The target was an aminoglycoside phosphotransferase domain-containing protein.

Target sequence: MASYVLLLKEFENDETVVYKFGPNENIMGKIELNKLTRKFSELEGIPDLSIPSKFYFDRAAQRLAVCLIREGGNFPERTAFES

Starting minibinder: QLQIFANFDGEGEDEYEHEGPGAYVFVAENFLFIDVDEDDPEALRIAIRILEDLIEKNKGNPKKVRAFKNALRIIKRALKRLQ

Co-folded model of the target and the binder:
Amino acid sequence: MASYVLLLKEFENDETVVYKFGPNENIMGKIELNKLTRKFSELEGIPDLSIPSKFYFDRAAQRLAVCLIREGGNFPERTAFES
Amino acid sequence: QLQIFANFDGEGEDEYEHEGPGAYVFVAENFLFIDVDEDDPEALRIAIRILEDLIEKNKGNPKKVRAFKNALRIIKRALKRLQ
Repeated sequence: MASYVLLLKEFENDETVVYKFGPNENIMGKIELNKLTRKFSELEGIPDLSIPSKFYFDRAAQRLAVCLIREGGNFPERTAFES
Repeated sequence: QLQIFANFDGEGEDEYEHEGPGAYVFVAENFLFIDVDEDDPEALRIAIRILEDLIEKNKGNPKKVRAFKNALRIIKRALKRLQ
């Protein structure tokens, strides 16, 4: 089955980036990546009990790992995981 | 290219990184990222060897071992398709 996880950048400085992540703009949690330690954290779960938060978090983290590792550490304002 | 990502609860461990022709393997405190040329049997074999070593080194962390074993299964399947 195809999956889609939207990521919208909320904050970035030299050490950290934070994205909202979820199935659409209205249903989103928050993921943090520490760019120096390369550690992902879930700041907020997706606010809908019917939605599998871990599924979306893992895909968001995968997209950001690609940004960090394969795209030169460039973090766009809007991006998505699509499979 | 074959990309594999797994997120796991991390405790302070050193990062692991391999960057070579056709095979990239990165392990951070709380995630695994692999990017390998699925049409290159040598790259796949390198990734397999690395994952087997990581499994041995991380025997005390079942979530990491599970992630590494799942990745290993996927990569072995890709290698089998080439043979």

All structures and binding outcomes described here were computational predictions, and none was measured.

## Design 1: E29G

E29G ranked far better than the starting design and became the baseline. The binder previously had no reliable placement on the target. Now its loop residue Gly29 lay lightly against target Thr37, Arg38 and Lys39. Glycine has no side chain and allows unusual backbone angles, which may have let the loop fit there.

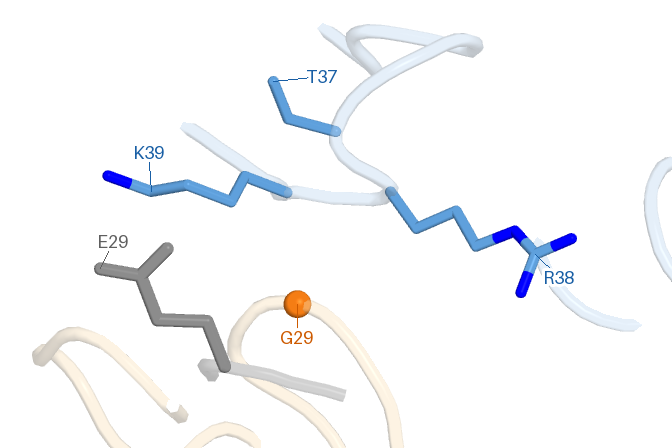
E29G beside target Thr37, Arg38 and Lys39, with the old residue gray, the new one orange and the target blue. Each close-up shows one of several predicted models, with close polar atoms joined by dashes; a bond that most other predictions lack is treated as absent in the text.

## Design 2: F5T+N30E+F33M

With F5T+N30E+F33M, computed binding fell sharply and the placement became uncertain. In the baseline, the binder's strand residue Phe5 rested against target Phe40, Ala61, Gln62 and Ala65, and binder Phe33 against target Val66, Ile69 and Arg70. Binder Asn30, in the loop, hydrogen-bonded to the target's Phe40 backbone. Disturbing any of the three could have been responsible.

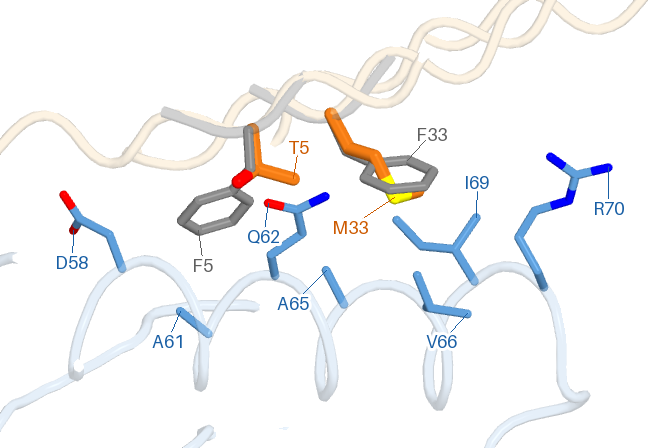
F5T and F33M laid onto the baseline pose, near target Ala61, Gln62, Ala65, Val66 and Ile69.

## Design 3: Y24T

Y24T ranked better and joined E29G in the baseline. On the binder's third strand, Tyr24 had leaned on target Ile69, whereas Thr24 hydrogen-bonded to target Arg70. A short side chain with a hydroxyl may have suited this spot beside the arginine better than a bulky ring.

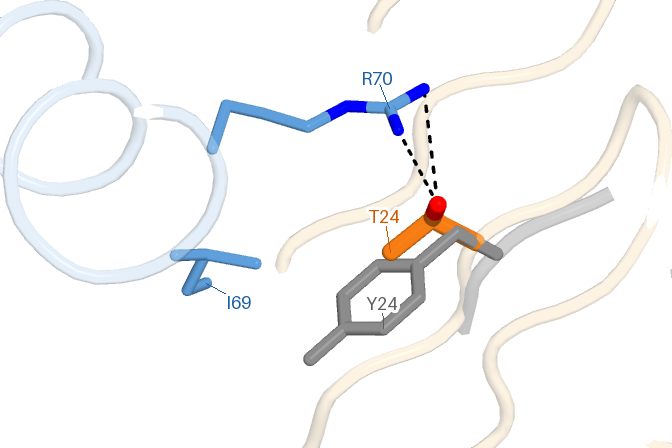
Y24T with target Ile69 and Arg70.

## Design 4: K80R

K80R was predicted to be harmless but offered no gain, so the baseline stood. This position on the binder's second helix kept its positive charge and made no lasting target contact with either side chain.

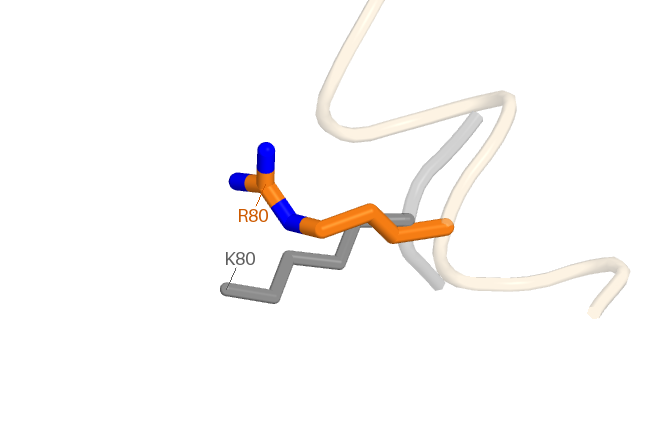
K80R, with no target residue near enough to draw.

## Design 5: F5P+E11V+E15Y

F5P+E11V+E15Y ranked far worse, with no dependable binding geometry. The binder lost its Phe5 ring and the salt bridge from Glu15 to target Arg38, while its Glu11 had only grazed target Lys39. Proline also lacks the backbone hydrogen used in strand pairing, so the fold may have suffered too.

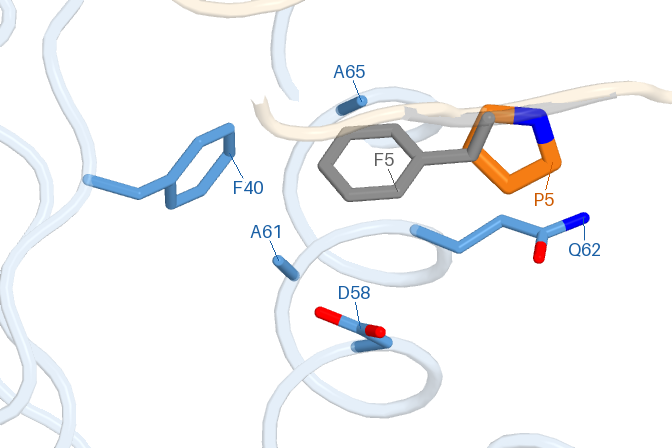
F5P overlaid on the baseline pose, facing target Phe40, Ala61, Gln62 and Ala65.

## Design 6: F26E+A28E+N30Q

F26E+A28E+N30Q was predicted to be very harmful, leaving the complex poorly defined. Binder Phe26 had lain against target Arg38 and Ile69, and binder Ala28 against that same arginine. Glutamates might seem natural partners for arginine, but its flat end and hydrocarbon stem also favor nonpolar neighbors. Lengthening binder Asn30 could also have misplaced its hydrogen bond.

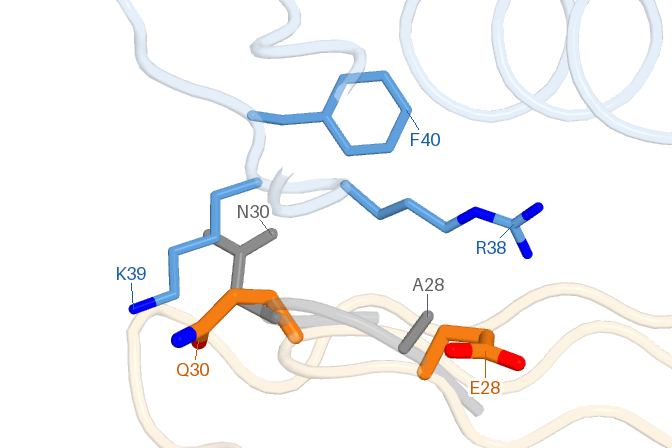
N30Q and A28E near target Arg38, Lys39 and Phe40.

## Design 7: E19K

E19K left computed binding about level and was not kept. Glu19, on the binder's second strand, had formed a salt bridge with target Arg70, while Lys19 only brushed target Ile69. That bridge appeared dispensable, perhaps because water competes well for exposed charges.

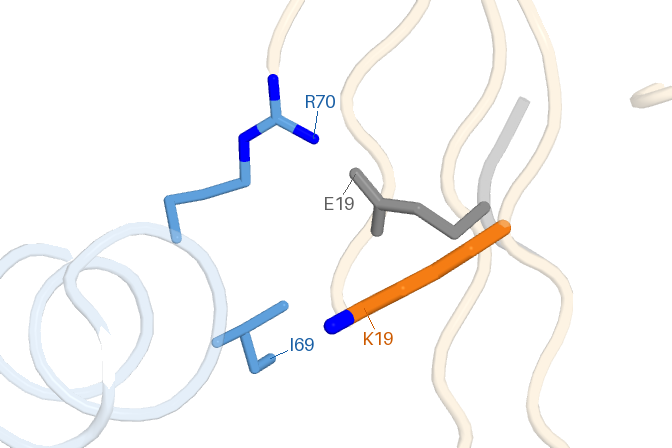
E19K beside target Ile69 and Arg70.

## Design 8: A28S+I34P+N70R

A28S+I34P+N70R ranked far below the baseline and could not be placed reliably. Of these binder residues, only Ala28 had steadily touched the target, at Arg38. Serine added polarity there, while proline at position 34 may have distorted the strand carrying binder Phe31 and Phe33. Neither effect was isolated.

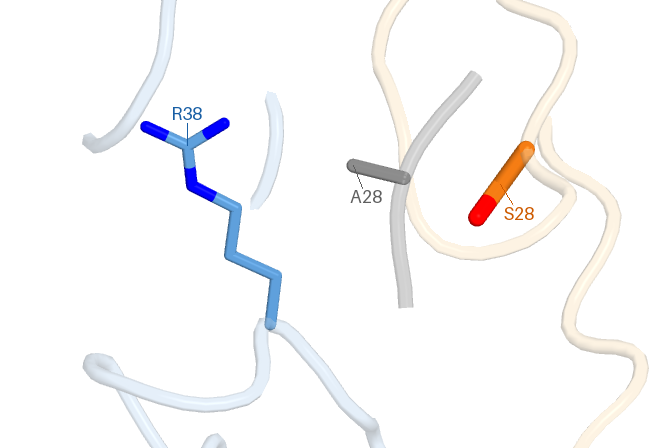
A28S superimposed on the baseline pose, beside target Arg38.

## Design 9: A28W+N30Y+F33N

After A28W+N30Y+F33N, computed binding dropped steeply and no clear arrangement emerged. Binder Asn30 had hydrogen-bonded to the backbones of target Arg38 and Phe40, and two large rings may have crowded this close-fitting loop. F33N also removed a hydrophobic surface from against the target helix.

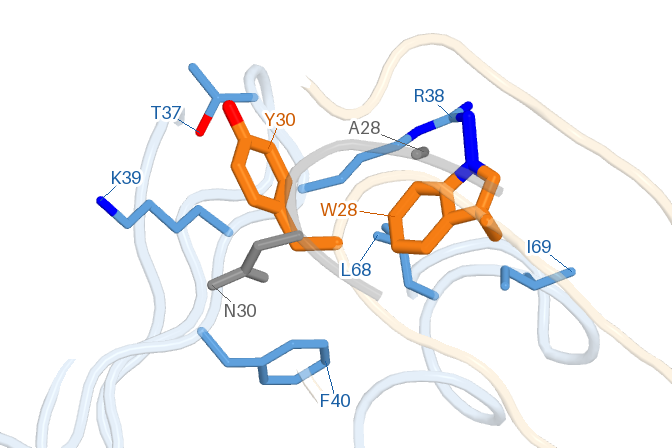
N30Y and A28W with target Thr37 through Phe40, Leu68 and Ile69.

## Design 10: F5M+F26D+G29Y

F5M+F26D+G29Y ranked far worse. Locally, the binder's contacts looked reasonable: Met5 kept the partners of Phe5, Asp26 formed a salt bridge with target Arg38, and Tyr29 rested on target Lys39. However, target Arg38 lost its salt bridge to binder Glu15 and its backbone hydrogen bond to binder Asn30. The new contacts apparently did not repay what was lost.

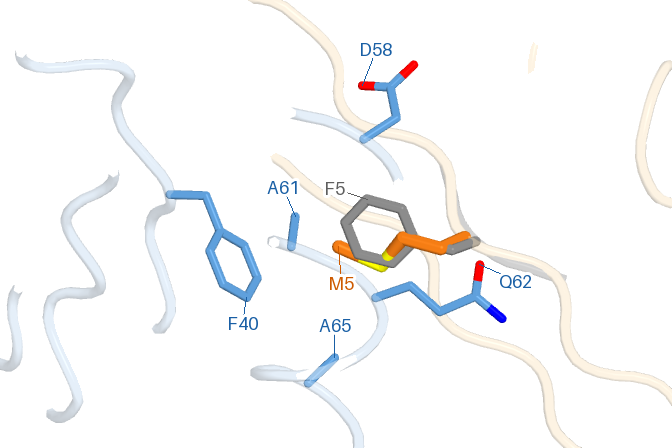
F5M among target Phe40, Asp58, Ala61, Gln62 and Ala65.

## Design 11: E11D+A28G+K80R

E11D+A28G+K80R raised computed binding, and all three mutations entered the baseline. Binder Gly28 touched target Arg38 less than alanine had, but neighboring Gly29 gained a backbone-to-backbone hydrogen bond with that arginine. Binder Asp11 and Arg80 made no persistent target contact, and K80R alone had been neutral. A more pliable loop was a plausible explanation, although A28G was never tested alone.

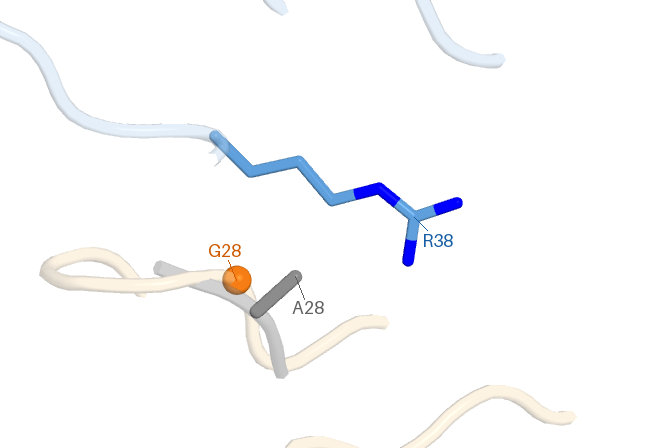
A28G next to target Arg38.

## Design 12: F31I

F31I was predicted to be strongly harmful. On the binder's fourth strand, Phe31 had spanned target Arg38, Phe40 and Ile69, of which Ile31 reached only Phe40. Binder Phe5 also lost contact with target Phe40 and Ala65, and binder Phe33 with target Arg70. The shorter, branched side chain seemed to unsettle the wider interface despite being hydrophobic.

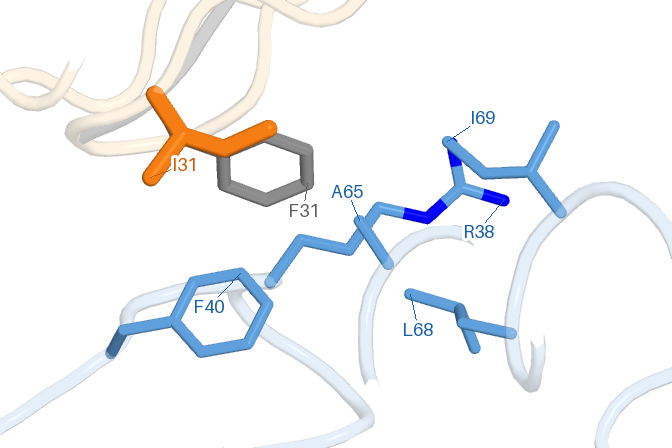
F31I amid target Arg38, Phe40, Ala65, Leu68 and Ile69.

## Design 13: P41E

P41E ranked about the same as the baseline and was not adopted. Neither residue, on the binder's first helix, consistently touched the target, which probably explained the lack of effect.

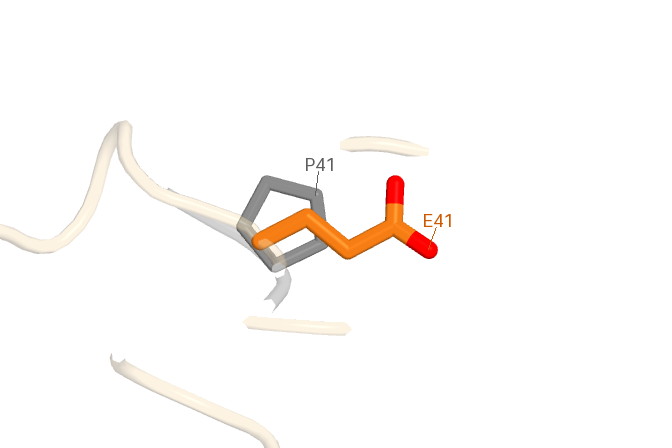
P41E, too far from the target for any of its residues to appear.

## Design 14: F5Q

F5Q sent computed binding far down and left the binder's position unresolved. Binder Phe5 had covered target Phe40 and the helix residues Asp58, Ala61, Gln62 and Ala65. The small alanines likely left room for a flat ring, which flexible, polar glutamine replaced poorly. This single mutation showed that position 5 mattered by itself.

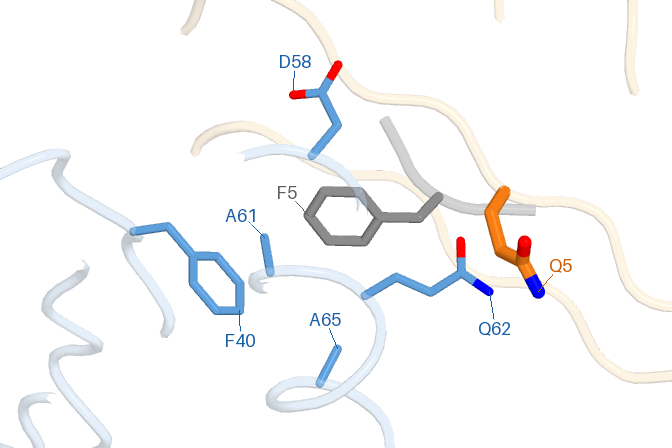
F5Q facing target Phe40, Asp58, Ala61, Gln62 and Ala65.

## Design 15: F5Y+F26I+N30H

F5Y+F26I+N30H ranked much worse, without a trustworthy placement. The mutations looked mild, but each altered a binder residue at the interface. Tyr5 added a hydroxyl near a largely nonpolar patch, Ile26 removed a ring, and His30 changed the hydrogen-bonding geometry. Their effects could not be separated.

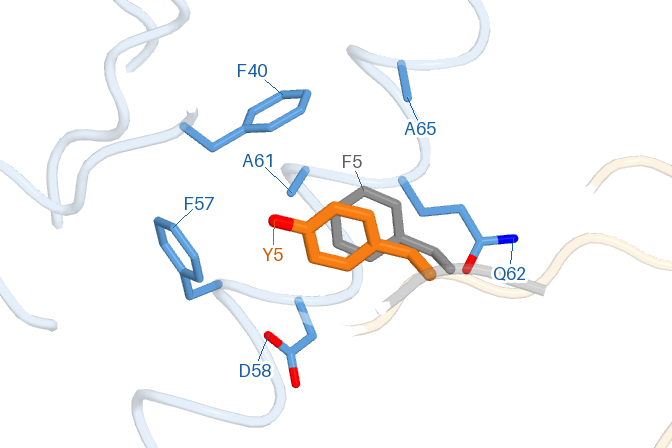
F5Y near target Phe40, Phe57, Asp58, Ala61, Gln62 and Ala65.

## Design 16: F31M

With F31M, computed binding went down greatly. Like isoleucine, binder Met31 retained only target Phe40 as a partner. Binder Gly29 shifted its backbone hydrogen bond from target Arg38 to Thr37, and binder Phe5 lost target Asp58. Both replacements suggested that position 31 needed the breadth of an aromatic ring.

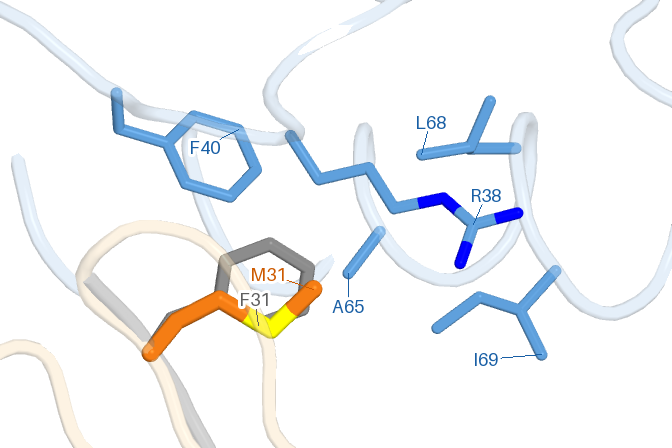
F31M with target Arg38, Phe40, Ala65, Leu68 and Ile69.

## Design 17: E17Y+N30E+D35W

E17Y+N30E+D35W was predicted to be highly harmful and gave no well-defined complex. Binder Glu17 had only skimmed target Arg38, but binder Asp35 had formed a salt bridge with target Arg70. A charged glutamate side chain at position 30 also could not donate a hydrogen bond to the target backbone. Either loss may have contributed.

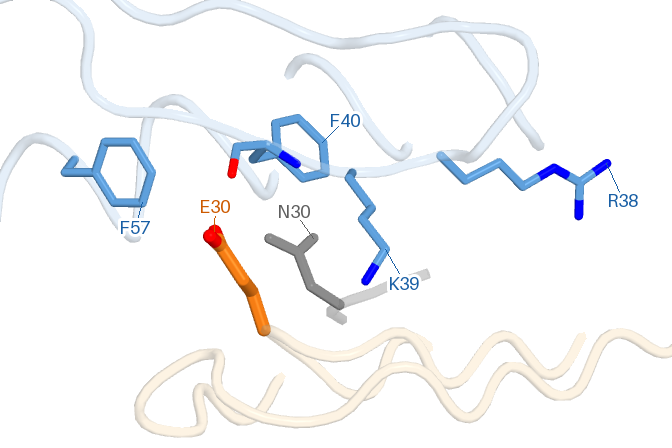
N30E beside target Arg38, Lys39, Phe40 and Phe57.

## The final design

Design 11 was the best overall. It carried E11D+Y24T+A28G+E29G+K80R and ranked far better than the start, with a confidently predicted interface.

Final sequence: QLQIFANFDGDGEDEYEHEGPGATVFVGGNFLFIDVDEDDPEALRIAIRILEDLIEKNKGNPKKVRAFKNALRIIKRALRRLQ

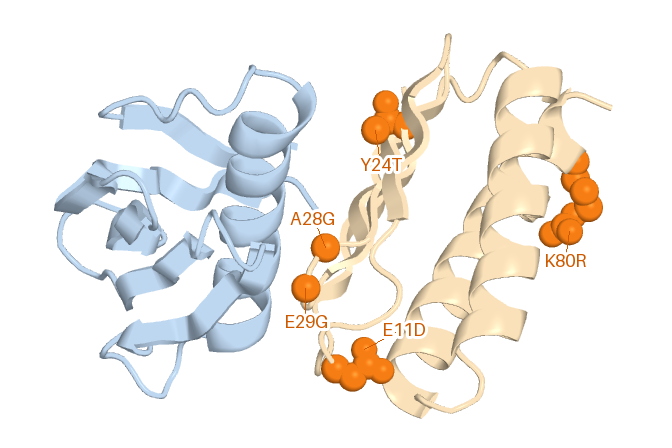
The final complex, with the target pale blue, the binder pale orange and side chains that differ from the start as orange spheres.

## What this target wanted

The predictions favored an aromatic sheet face against the target's helix and neighboring strand. Binder Phe5 covered the patch around target Phe40, Ala61 and Ala65. Binder Phe26 and Phe31 both reached target Arg38 and Ile69, and binder Phe33 lay on target Ala65, Val66, Ile69 and Arg70. Single mutations supported phenylalanine at positions 5 and 31, whereas 26 and 33 changed only in combinations.

They also favored a compact binder loop, with glycines at 28 and 29 and asparagine at 30, hydrogen-bonding to the backbone of target Arg38 and Phe40. Around this core, binder Glu15 and Asp35 paired with target Arg38 and Arg70 respectively, and binder Gln3 hydrogen-bonded to target Gln62. Threonine at 24 was predicted to help, although its hydrogen bond was not among the final design's main contacts.

The mutations tried at binder positions 19, 41 and 80 made little difference alone. The predictions argued against replacing Phe31 even with isoleucine or methionine, or Phe5 with a polar residue. Less directly, they disfavored bulky residues in the loop, changes to Asn30 and proline in the strands.